Side-chain substitutions in a minibinder against a bacterial ASCH domain-containing protein

The binder covers a surface of a bacterial ASCH domain-containing protein formed mainly by two loops, with contributions from nearby strands and a helix. Exposed backbone and amide side chains lie there among aromatic rings and glutamates. All structures and outcomes described here are computed, and none is a laboratory measurement.

The target sequence is: MDDTKPWWHELNQFSFGDSAEMADELAALVVQGIKTGTSWLVSEGQQTFVGQQHVVLNGAGRPVAVIETTELRQLPYNEVDAAFAYDSGEEDRSLANWRLGYQRFYERQGKFAIDMLMYCERFKLIDVIN

The starting design, a 93-residue minibinder, is: SEEEEEEIGLALGNLIVLNLAAARKFMLFLVEYKPEIGKRYLDAFSKYIEESKKGLEQRAKDNIKNFLRKMIEETKNEEFKKRFKELLEVVEQ

Here is the predicted structure of the unmutated complex.
């Protein structure tokens, strides 16, 4: 057999969160179909576009899924909707805990502001990598 | 110029985030066949990394690290390889 690389080998790759533990947890939620959204600060720059595919890495840096961006909005933190918080799939999927989670995340980085402008990405699961 | 250098660094950083494969192929071509231009691009990118590293989003950090790892693996010129390794250490701080 030819040393063929997987079809996704040239796609951009990333892990969620800021720790190996968080990366494992969030990647598992993606594989389970629970997590179909994510956010980051607009000031941090655009990280995807509608139609772009990414490989999701677990906390060990191993590929576990391919996702495709289906929607990219910009919203102030305090105006993010409950439907998006649910699709983000984190915690109990409530808006209240979505807000607390992102507040803690950006406070750790010294970047939190109540009206910080956020990219809010929705994505679909394309493949589970075994 | 300083302004052109900043534009080059930002453009490469953006390309890496939005199309790492294209960024890799582009820089491999430069380091292999146009090394003086490759050096200019690497100098600009190094400055971009130093100025922005604490502000980079995690996906951007991952893409930049992956880009540098692929460049280290695939670059044949030892001087360029050394520079990619040094820059990876900066991003991993």
């Amino acid at each position: 057999m030819d040393d063929t690389k997987p079809w996704w080998h040239e796609l951009n790759q990333f892990s969620f969160g800021d720790s190996a533990e968080m990366a494992d947890e969030l990647a598992a939620l993606v594989v389970q179909g629970i997590k179909t959204g994510t956010s980051w600060l607009v000031s941090e720059g655009q990280q995807t576009f509608v139609g772009q595919q990414h490989v999701v890495l677990n906390g060990a840096g191993r590929p576990v899924a391919v996702i495709e961006t289906t929607e990219l909005r910009q919203l102030p933190y305090n105006e993010v909707d409950a439907a998006f918080a649910y699709d983000s799939g984190e915690e109990d999927r409530s808006l209240a805990n979505w807000r607390l989670g992102y507040q803690r995340f950006y406070e750790r980085q010294g970047k939190f502001a109540i009206d910080m402008l956020m990219y809010c990405e929705r994505f679909k699961l394309i493949d589970v990598i075994n | 110029s300083e302004e052109e250098e900043e534009e080059i660094g930002l453009a490469l950083g953006n390309l890496i985030v939005l199309n790492l494969a294209a960024a890799r192929k582009f820089m491999l071509f430069l380091v292999e066949y146009k090394p003086e231009i490759g050096k200019r691009y690497l100098d600009a990118f190094s400055k971009y990394i130093e100025e922005s590293k604490k502000g980079l989003e995690q996906r951007a950090k991952d893409n930049i690290k992956n880009f540098l790892r692929k460049m280290i693996e695939e670059t044949k010129n030892e001087e360029f390889k050394k520079r990619f390794k040094e820059l990876l250490e900066v991003v991993e701080q």

The binder meets this surface chiefly through the end of helix 1, the start of helix 2, and helix 4 with its preceding loop. Each variant carries substitutions in the binder and is compared with the parent sequence, meaning the best design up to that point.

(1) Glu57Ile replaces a loop glutamate that rests against target Trp40, Glu44 and Gln47. The predicted binding of this variant is stronger than that of the parent sequence. Isoleucine keeps all three contacts, although binder Ala60 loses its backbone hydrogen bond to target Gln47. The gain probably comes from removing a negative charge beside target Glu44 while preserving the packing. The substitution is carried forward.

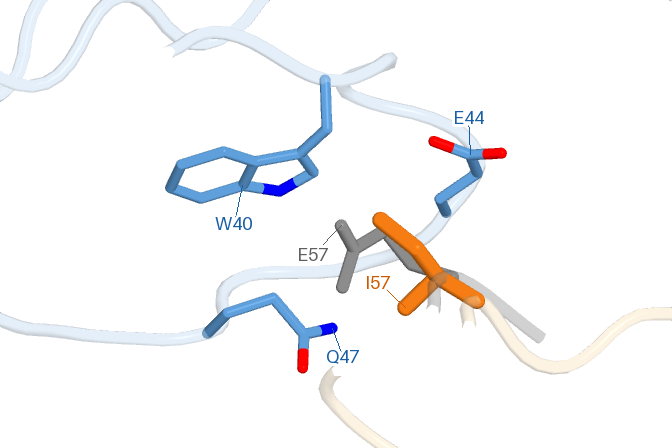
Glu57Ile, with the old side chain gray, the new one orange, and target Trp40, Glu44 and Gln47 blue. Dashes in these pictures mark polar contacts in a single prediction; the description keeps to bonds found in a majority of the models.

(2) Lys34Glu reverses the charge of a loop residue with no stable target contact. Introducing it is expected to leave binding about the same. The glutamate also finds no partner, which presumably explains the tolerance, and the parent sequence stands.

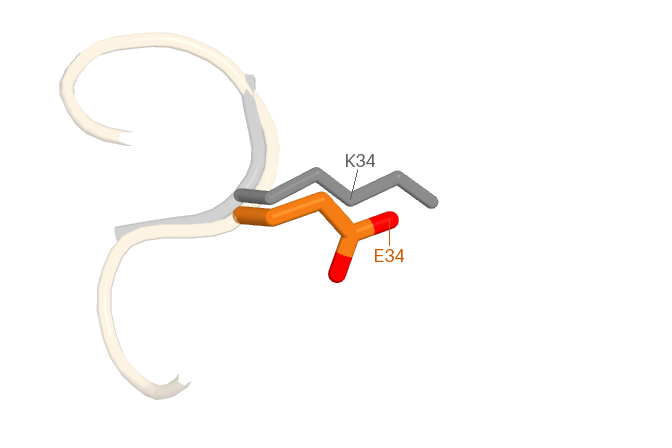
Lys34Glu, with no target residue near enough to draw.

(3) Lys70Leu replaces a helix 4 lysine that hydrogen bonds to the backbone of target His9. The result is predicted to be a poorer binder than the parent sequence. Binder Leu20 gains packing against target Asn12, but Leu70 makes no lasting contact. Leaving the His9 backbone without a replacement partner is the likely cost.

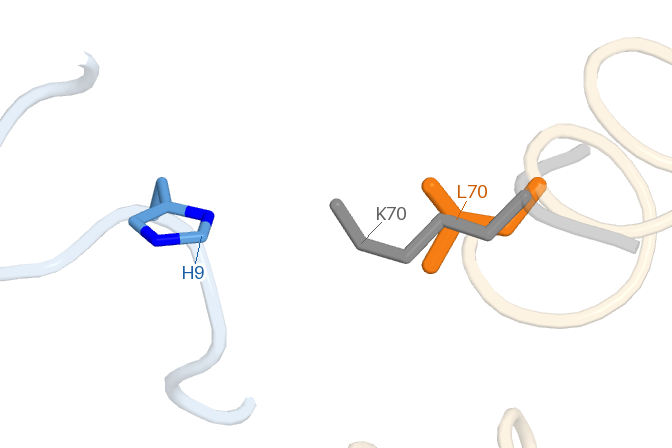
Lys70Leu beside target His9.

(4) Val17Ser, Arg59Leu and Asp62Met alter helices 1 and 4. Val17 touches target Asn12 and Gln47, Arg59 lies against target Phe14 and Gln47 and forms a salt bridge with Glu121, and Asp62 contacts target Phe14 and Ser15. The computed outcome for engagement is a large loss. No reliable pose emerges, so the removal of polar partners is only a possible explanation.

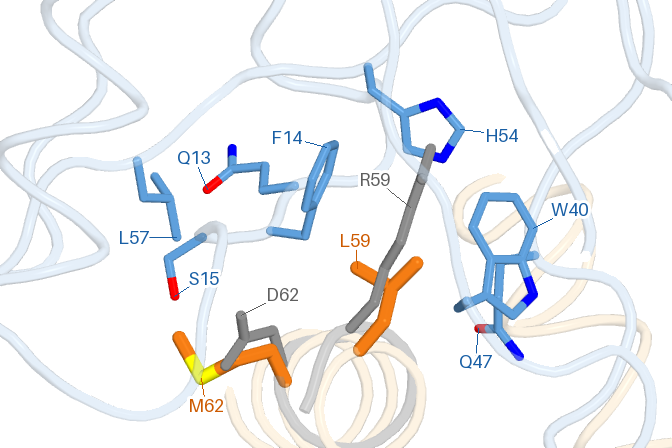
Arg59Leu and Asp62Met, laid onto the parent pose near target Phe14, Ser15 and Gln47.

(5) Val17Ile, Arg24Val and Ile57Leu change the valine beside target Asn12 and Gln47, the helix 2 arginine paired with target Glu10, and the isoleucine against target Trp40. The prediction reads as a large loss for binding. Ile17 and Leu57 retain their predecessors' contacts, whereas Val24 has none. The missing salt bridge is a plausible cause, although altered shape at the other positions may contribute.

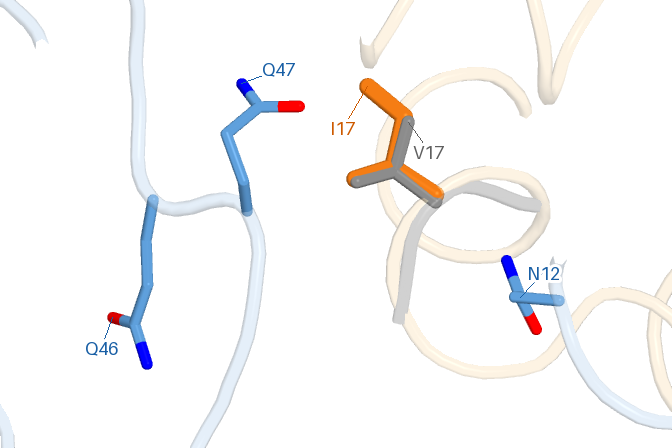
Val17Ile near target Asn12, Gln46 and Gln47.

(6) Leu18Asn, Ala21Val and Arg59Lys replace a helix 1 leucine spanning target Gln46 to Thr48, a helix 2 alanine against target Glu10, and the arginine paired with target Glu121. What this variant does to modelled binding is reduce it sharply. The binder cannot be placed with confidence. Lost nonpolar packing at position 18 may matter, but no substitution is isolated.

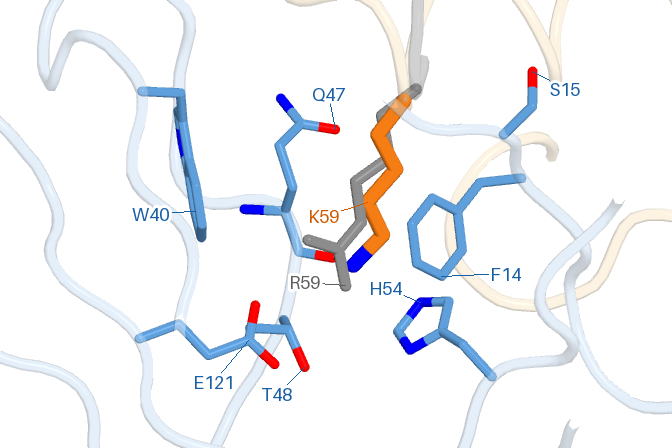
Arg59Lys near target Phe14, Gln47 and Glu121.

(7) Arg24Ser, Gln58Val and Arg59Lys replace the partners of target Glu10 and Glu121, along with a helix 4 glutamine that grazes target Ser15 and Gly17. Predicted binding is far weaker than that of the parent sequence. Lys59 keeps its salt bridge, but Ser24 makes no stable contact and Val58 only faint ones. The pose shifts, and binder Ile16 and Val17 lose their backbone bonds to target Asn12, suggesting that charge at position 59 cannot alone hold the alignment.

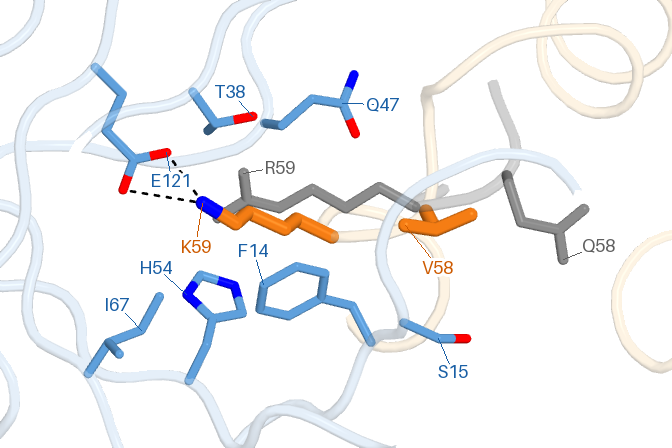
Arg59Lys and Gln58Val near target Phe14, Gln47, His54 and Glu121.

(8) Arg24Tyr, Arg59Ser and Asp62Trp replace the same two arginines and the aspartate bonded to target Ser15. Introducing them is expected to lower binding greatly. No dependable pose is found, perhaps because neither salt bridge can form and a bulky ring occupies a small polar site.

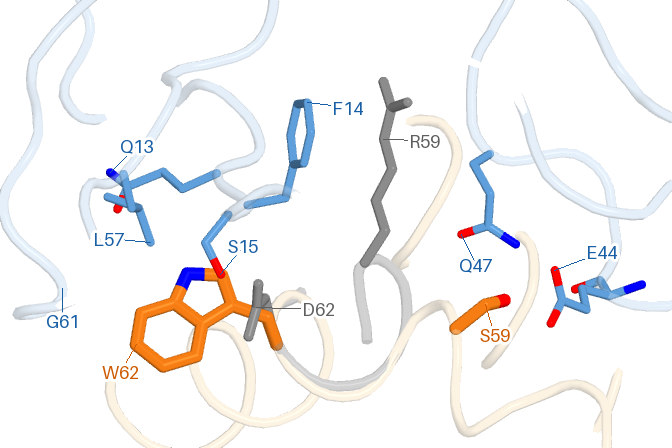
Arg59Ser and Asp62Trp, laid onto the parent pose near target Phe14, Ser15 and Gln47.

(9) Ile16Met, Asn19Gly and Asn66Thr alter a helix 1 residue whose backbone bonds to target Asn12, a loop residue skimming target Asn12 and Gln52, and a helix 4 residue skimming target Leu11 and Gln13. The variant is predicted to be a much poorer binder. Thr66 packs against target Asn12, but binder Met16 and Leu20 lack their backbone bonds to it, and the bridge to target Glu10 disappears. Despite new contacts elsewhere, the flexible glycine may unsettle the junction of helices 1 and 2.

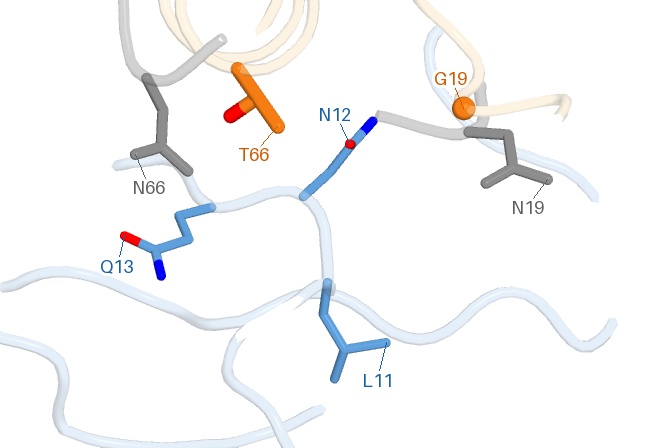
Asn66Thr and Asn19Gly near target Leu11, Asn12 and Gln13.

(10) Ile16Leu, Val17Tyr and Ala60Leu change two residues with backbone bonds to target Asn12 and a helix 4 alanine lightly touching target Gln47. The computed outcome for engagement is a severe loss. The pose is uncertain, so crowding of Gln47 by two larger side chains remains a conjecture.

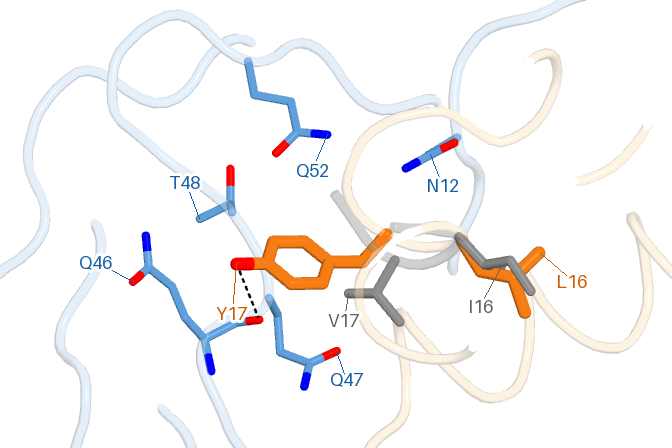
Val17Tyr and Ile16Leu near target Asn12, Gln47 and Gln52.

(11) Val17Lys, Arg24Met and Arg59Asn replace the valine against target Gln47 and the arginines paired with target Glu10 and Glu121. As modelled, this is a major loss for binding. No trustworthy pose results, which would be consistent with giving up both salt bridges and placing a charge at a packing position.

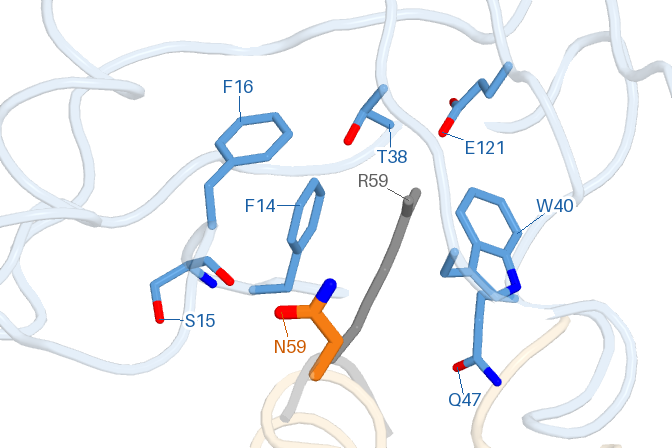
Arg59Asn, laid onto the parent pose near target Phe14, Gln47 and Glu121.

(12) Leu20Val, Arg24Lys and Gln58Lys change a helix 2 leucine whose backbone bonds to target Asn12, the partner of target Glu10, and the glutamine grazing target Ser15. Their effect on predicted binding is to improve it. Val20 adds packing against Asn12, Lys24 preserves the salt bridge, and Lys58 bonds to the backbone and side chain of Ser15. These additions may outweigh binder Asp62 losing one bond to Ser15 and binder Glu74 approaching the like-charged Glu10. All three substitutions are carried forward.

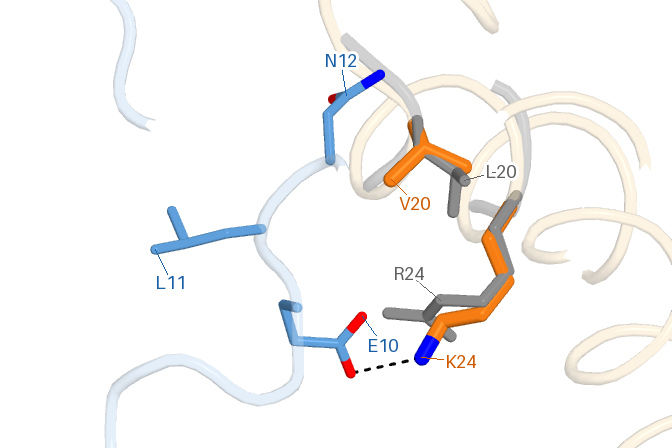
Leu20Val and Arg24Lys near target Glu10, Leu11 and Asn12.

(13) Val20Gln, Gly55Ile and Lys58Leu replace the valine against target Asn12, a helix 3 glycine just reaching target Lys111, and the lysine bonded to target Ser15. Computed binding is far weaker than that of the parent sequence. Gln20 keeps only the backbone bond, Ile55 brushes target Glu44, and Leu58 turns to target Trp40 and Phe105. Binder Ile57 loses target Trp40 and Gln47, so the new nonpolar residues may displace existing packing.

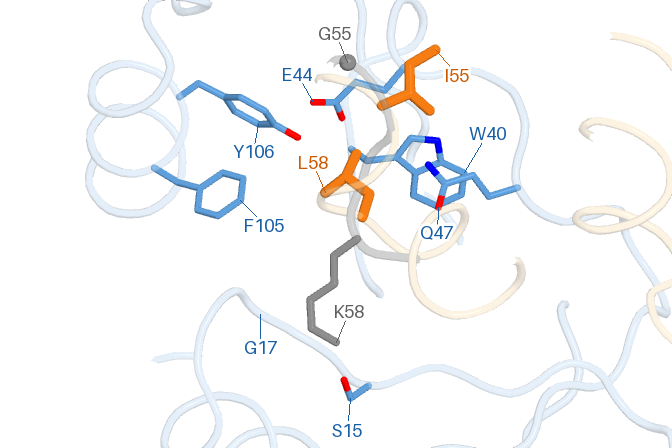
Lys58Leu and Gly55Ile near target Ser15, Trp40, Glu44 and Phe105.

(14) Ala21Lys, Ile57Asn and Lys70Leu change the alanine now barely reaching target Glu10, the isoleucine against target Trp40, Glu44 and Gln47, and the lysine bonded to target His9. Introducing them is expected to leave binding essentially intact. Lys21 forms a salt bridge with Glu10, Asn57 trades Trp40 packing for a hydrogen bond to Glu44, and Leu70 releases His9. Gains and losses seem to cancel, and the parent sequence stands.

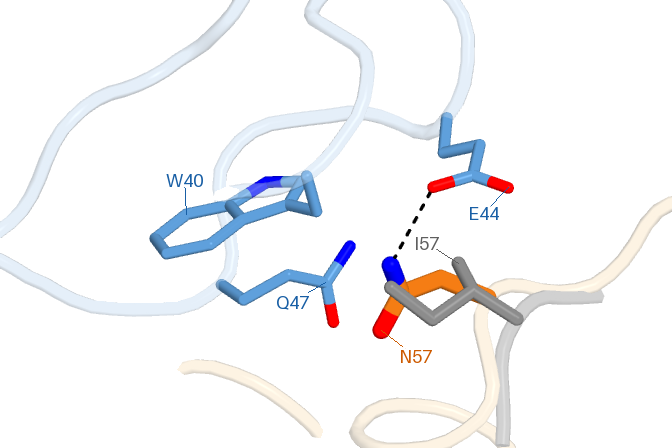
Ile57Asn near target Trp40, Glu44 and Gln47.

(15) Arg59Gln, Asn63Ser and Asn66Asp all lie in helix 4, replacing the partner of target Glu121, an asparagine bonded to target Asn12 and Gln13, and another resting on Gln13. The variant is predicted to be a far poorer binder. Its placement is unresolved, but lost positive charge, a shorter polar side chain and an added acid could each suit this surface badly.

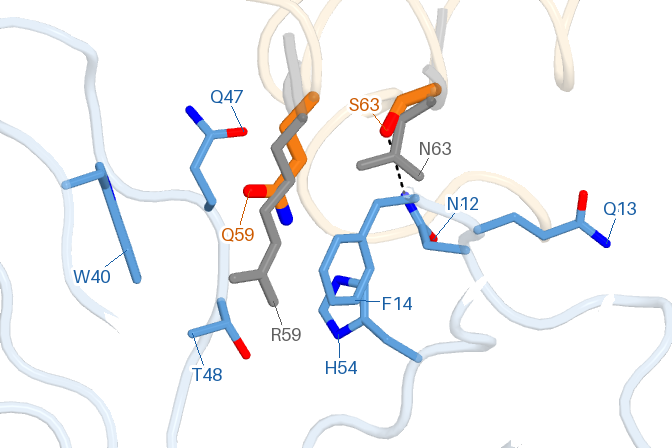
Arg59Gln and Asn63Ser near target Asn12, Gln13, Phe14 and Gln47.

(16) Ala21Lys, Asn66His and Lys70Leu replace the residues beside target Glu10, Gln13 and His9, respectively. The computed outcome for engagement is an improvement. Lys21 packs against Glu10, while His66 keeps Gln13 and bonds to the backbone of target His9 and Leu11. Binder Glu73 gains a salt bridge to target Lys5, although binder Lys58 loses one bond to target Ser15. Histidine plausibly takes over the role of Lys70, since Leu70 only grazes His9, but variant 14 also differs at position 57 and cannot isolate this effect. All three substitutions are carried forward.

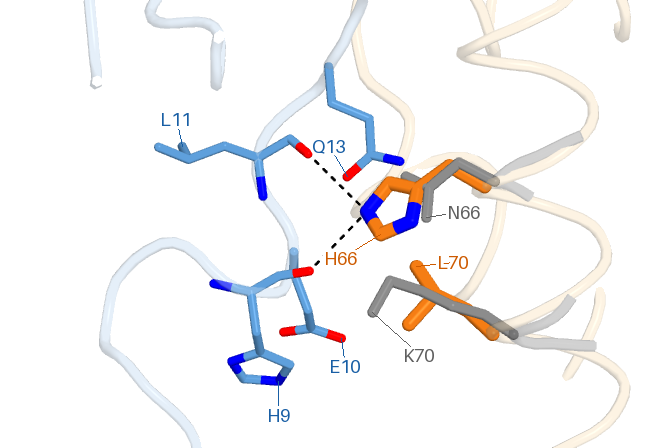
Asn66His and Lys70Leu near target His9, Glu10, Leu11 and Gln13.

(17) Val17Tyr, Leu18Tyr and Arg59Trp replace the valine against target Gln47, the leucine covering target Gln46 to Phe49, and the partner of target Glu121. The prediction amounts to a large loss for binding. Tyr17 adds a bond to the backbone of target Glu44, but Tyr18 loses the leucine's packing, Trp59 forms no salt bridge, and binder Ile57 leaves target Trp40 and Gln47. The rings are probably too bulky to fit together.

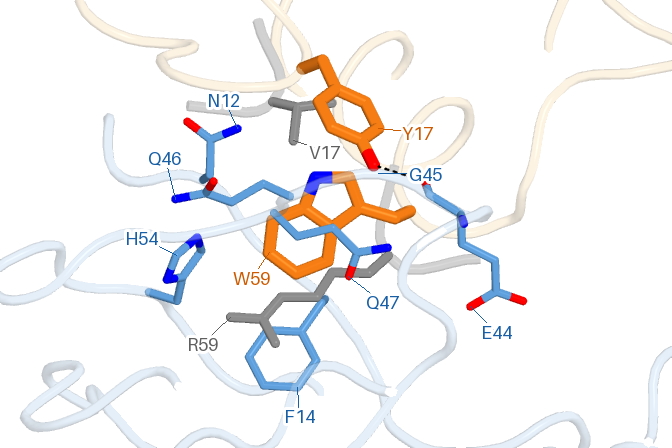
Arg59Trp and Val17Tyr near target Phe14, Glu44, Gln47 and His54.

(18) Asn19Thr, Lys58Asn and Asp62Lys change the loop residue skimming target Asn12 and Gln52 and both hydrogen-bond partners of target Ser15. What they do to modelled binding is reduce it greatly. Thr19 remains marginal, Asn58 has no stable contact, and Lys62 moves to the target's Leu57. Releasing Ser15 may loosen the start of helix 4, since binder Ile57 and Arg59 also lose packing.

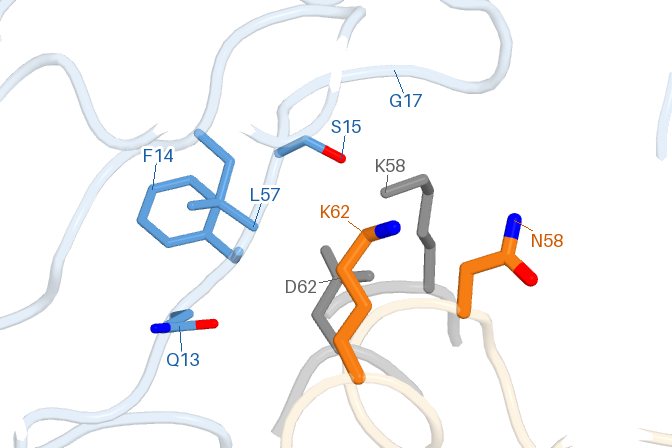
Asp62Lys and Lys58Asn near target Phe14, Ser15 and Leu57.

(19) Glu73Asp shortens the helix 4 acid paired with target Lys5. Predicted binding is on par with that of the parent sequence, which is retained. Aspartate scarcely reaches Lys5, suggesting that this salt bridge contributes little.

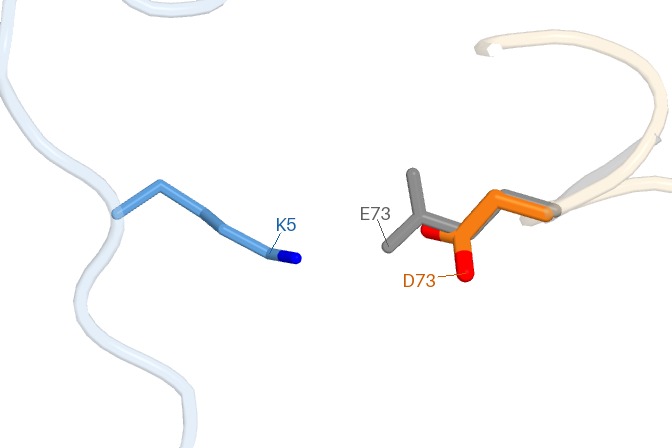
Glu73Asp beside target Lys5.

The best design is variant 16, which is predicted to bind far better than the starting design and has a confidently modelled interface. It carries Leu20Val, Ala21Lys, Arg24Lys, Glu57Ile, Gln58Lys, Asn66His and Lys70Leu.

Its sequence is: SEEEEEEIGLALGNLIVLNVKAAKKFMLFLVEYKPEIGKRYLDAFSKYIEESKKGLIKRAKDNIKHFLRLMIEETKNEEFKKRFKELLEVVEQ

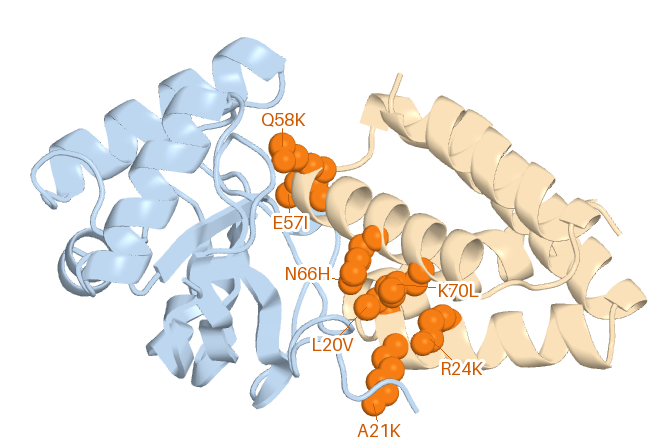
The final complex, with the target pale blue, the binder pale orange and side chains that differ from the start as orange spheres.

The predictions favor a binder that supplies hydrogen bonds along the target loop from His9 to Ser15. The backbone at binder positions 16, 17 and 20 holds target Asn12, while the binder's polar Lys58, Asp62, Asn63 and His66 line the loop. The target's His9 backbone appears to want a partner, either lysine at binder position 70 or histidine at 66. Positive side chains are favored at binder positions 24 and 59, opposite target Glu10 and Glu121, and lysine fits at 21. Around target Gln47, the preference is for medium-sized aliphatic residues at binder positions 17, 18 and 57.

The features to avoid are an acid at binder position 57, bulky rings crowded around target Gln47, and the loss of partners for target Ser15. Every variant that replaces binder Val17 or Arg59, or removes the charge at position 24, is predicted to bind far worse. Because those substitutions always come with others, the predictions favor preserving these contacts as a group, without establishing the share of each.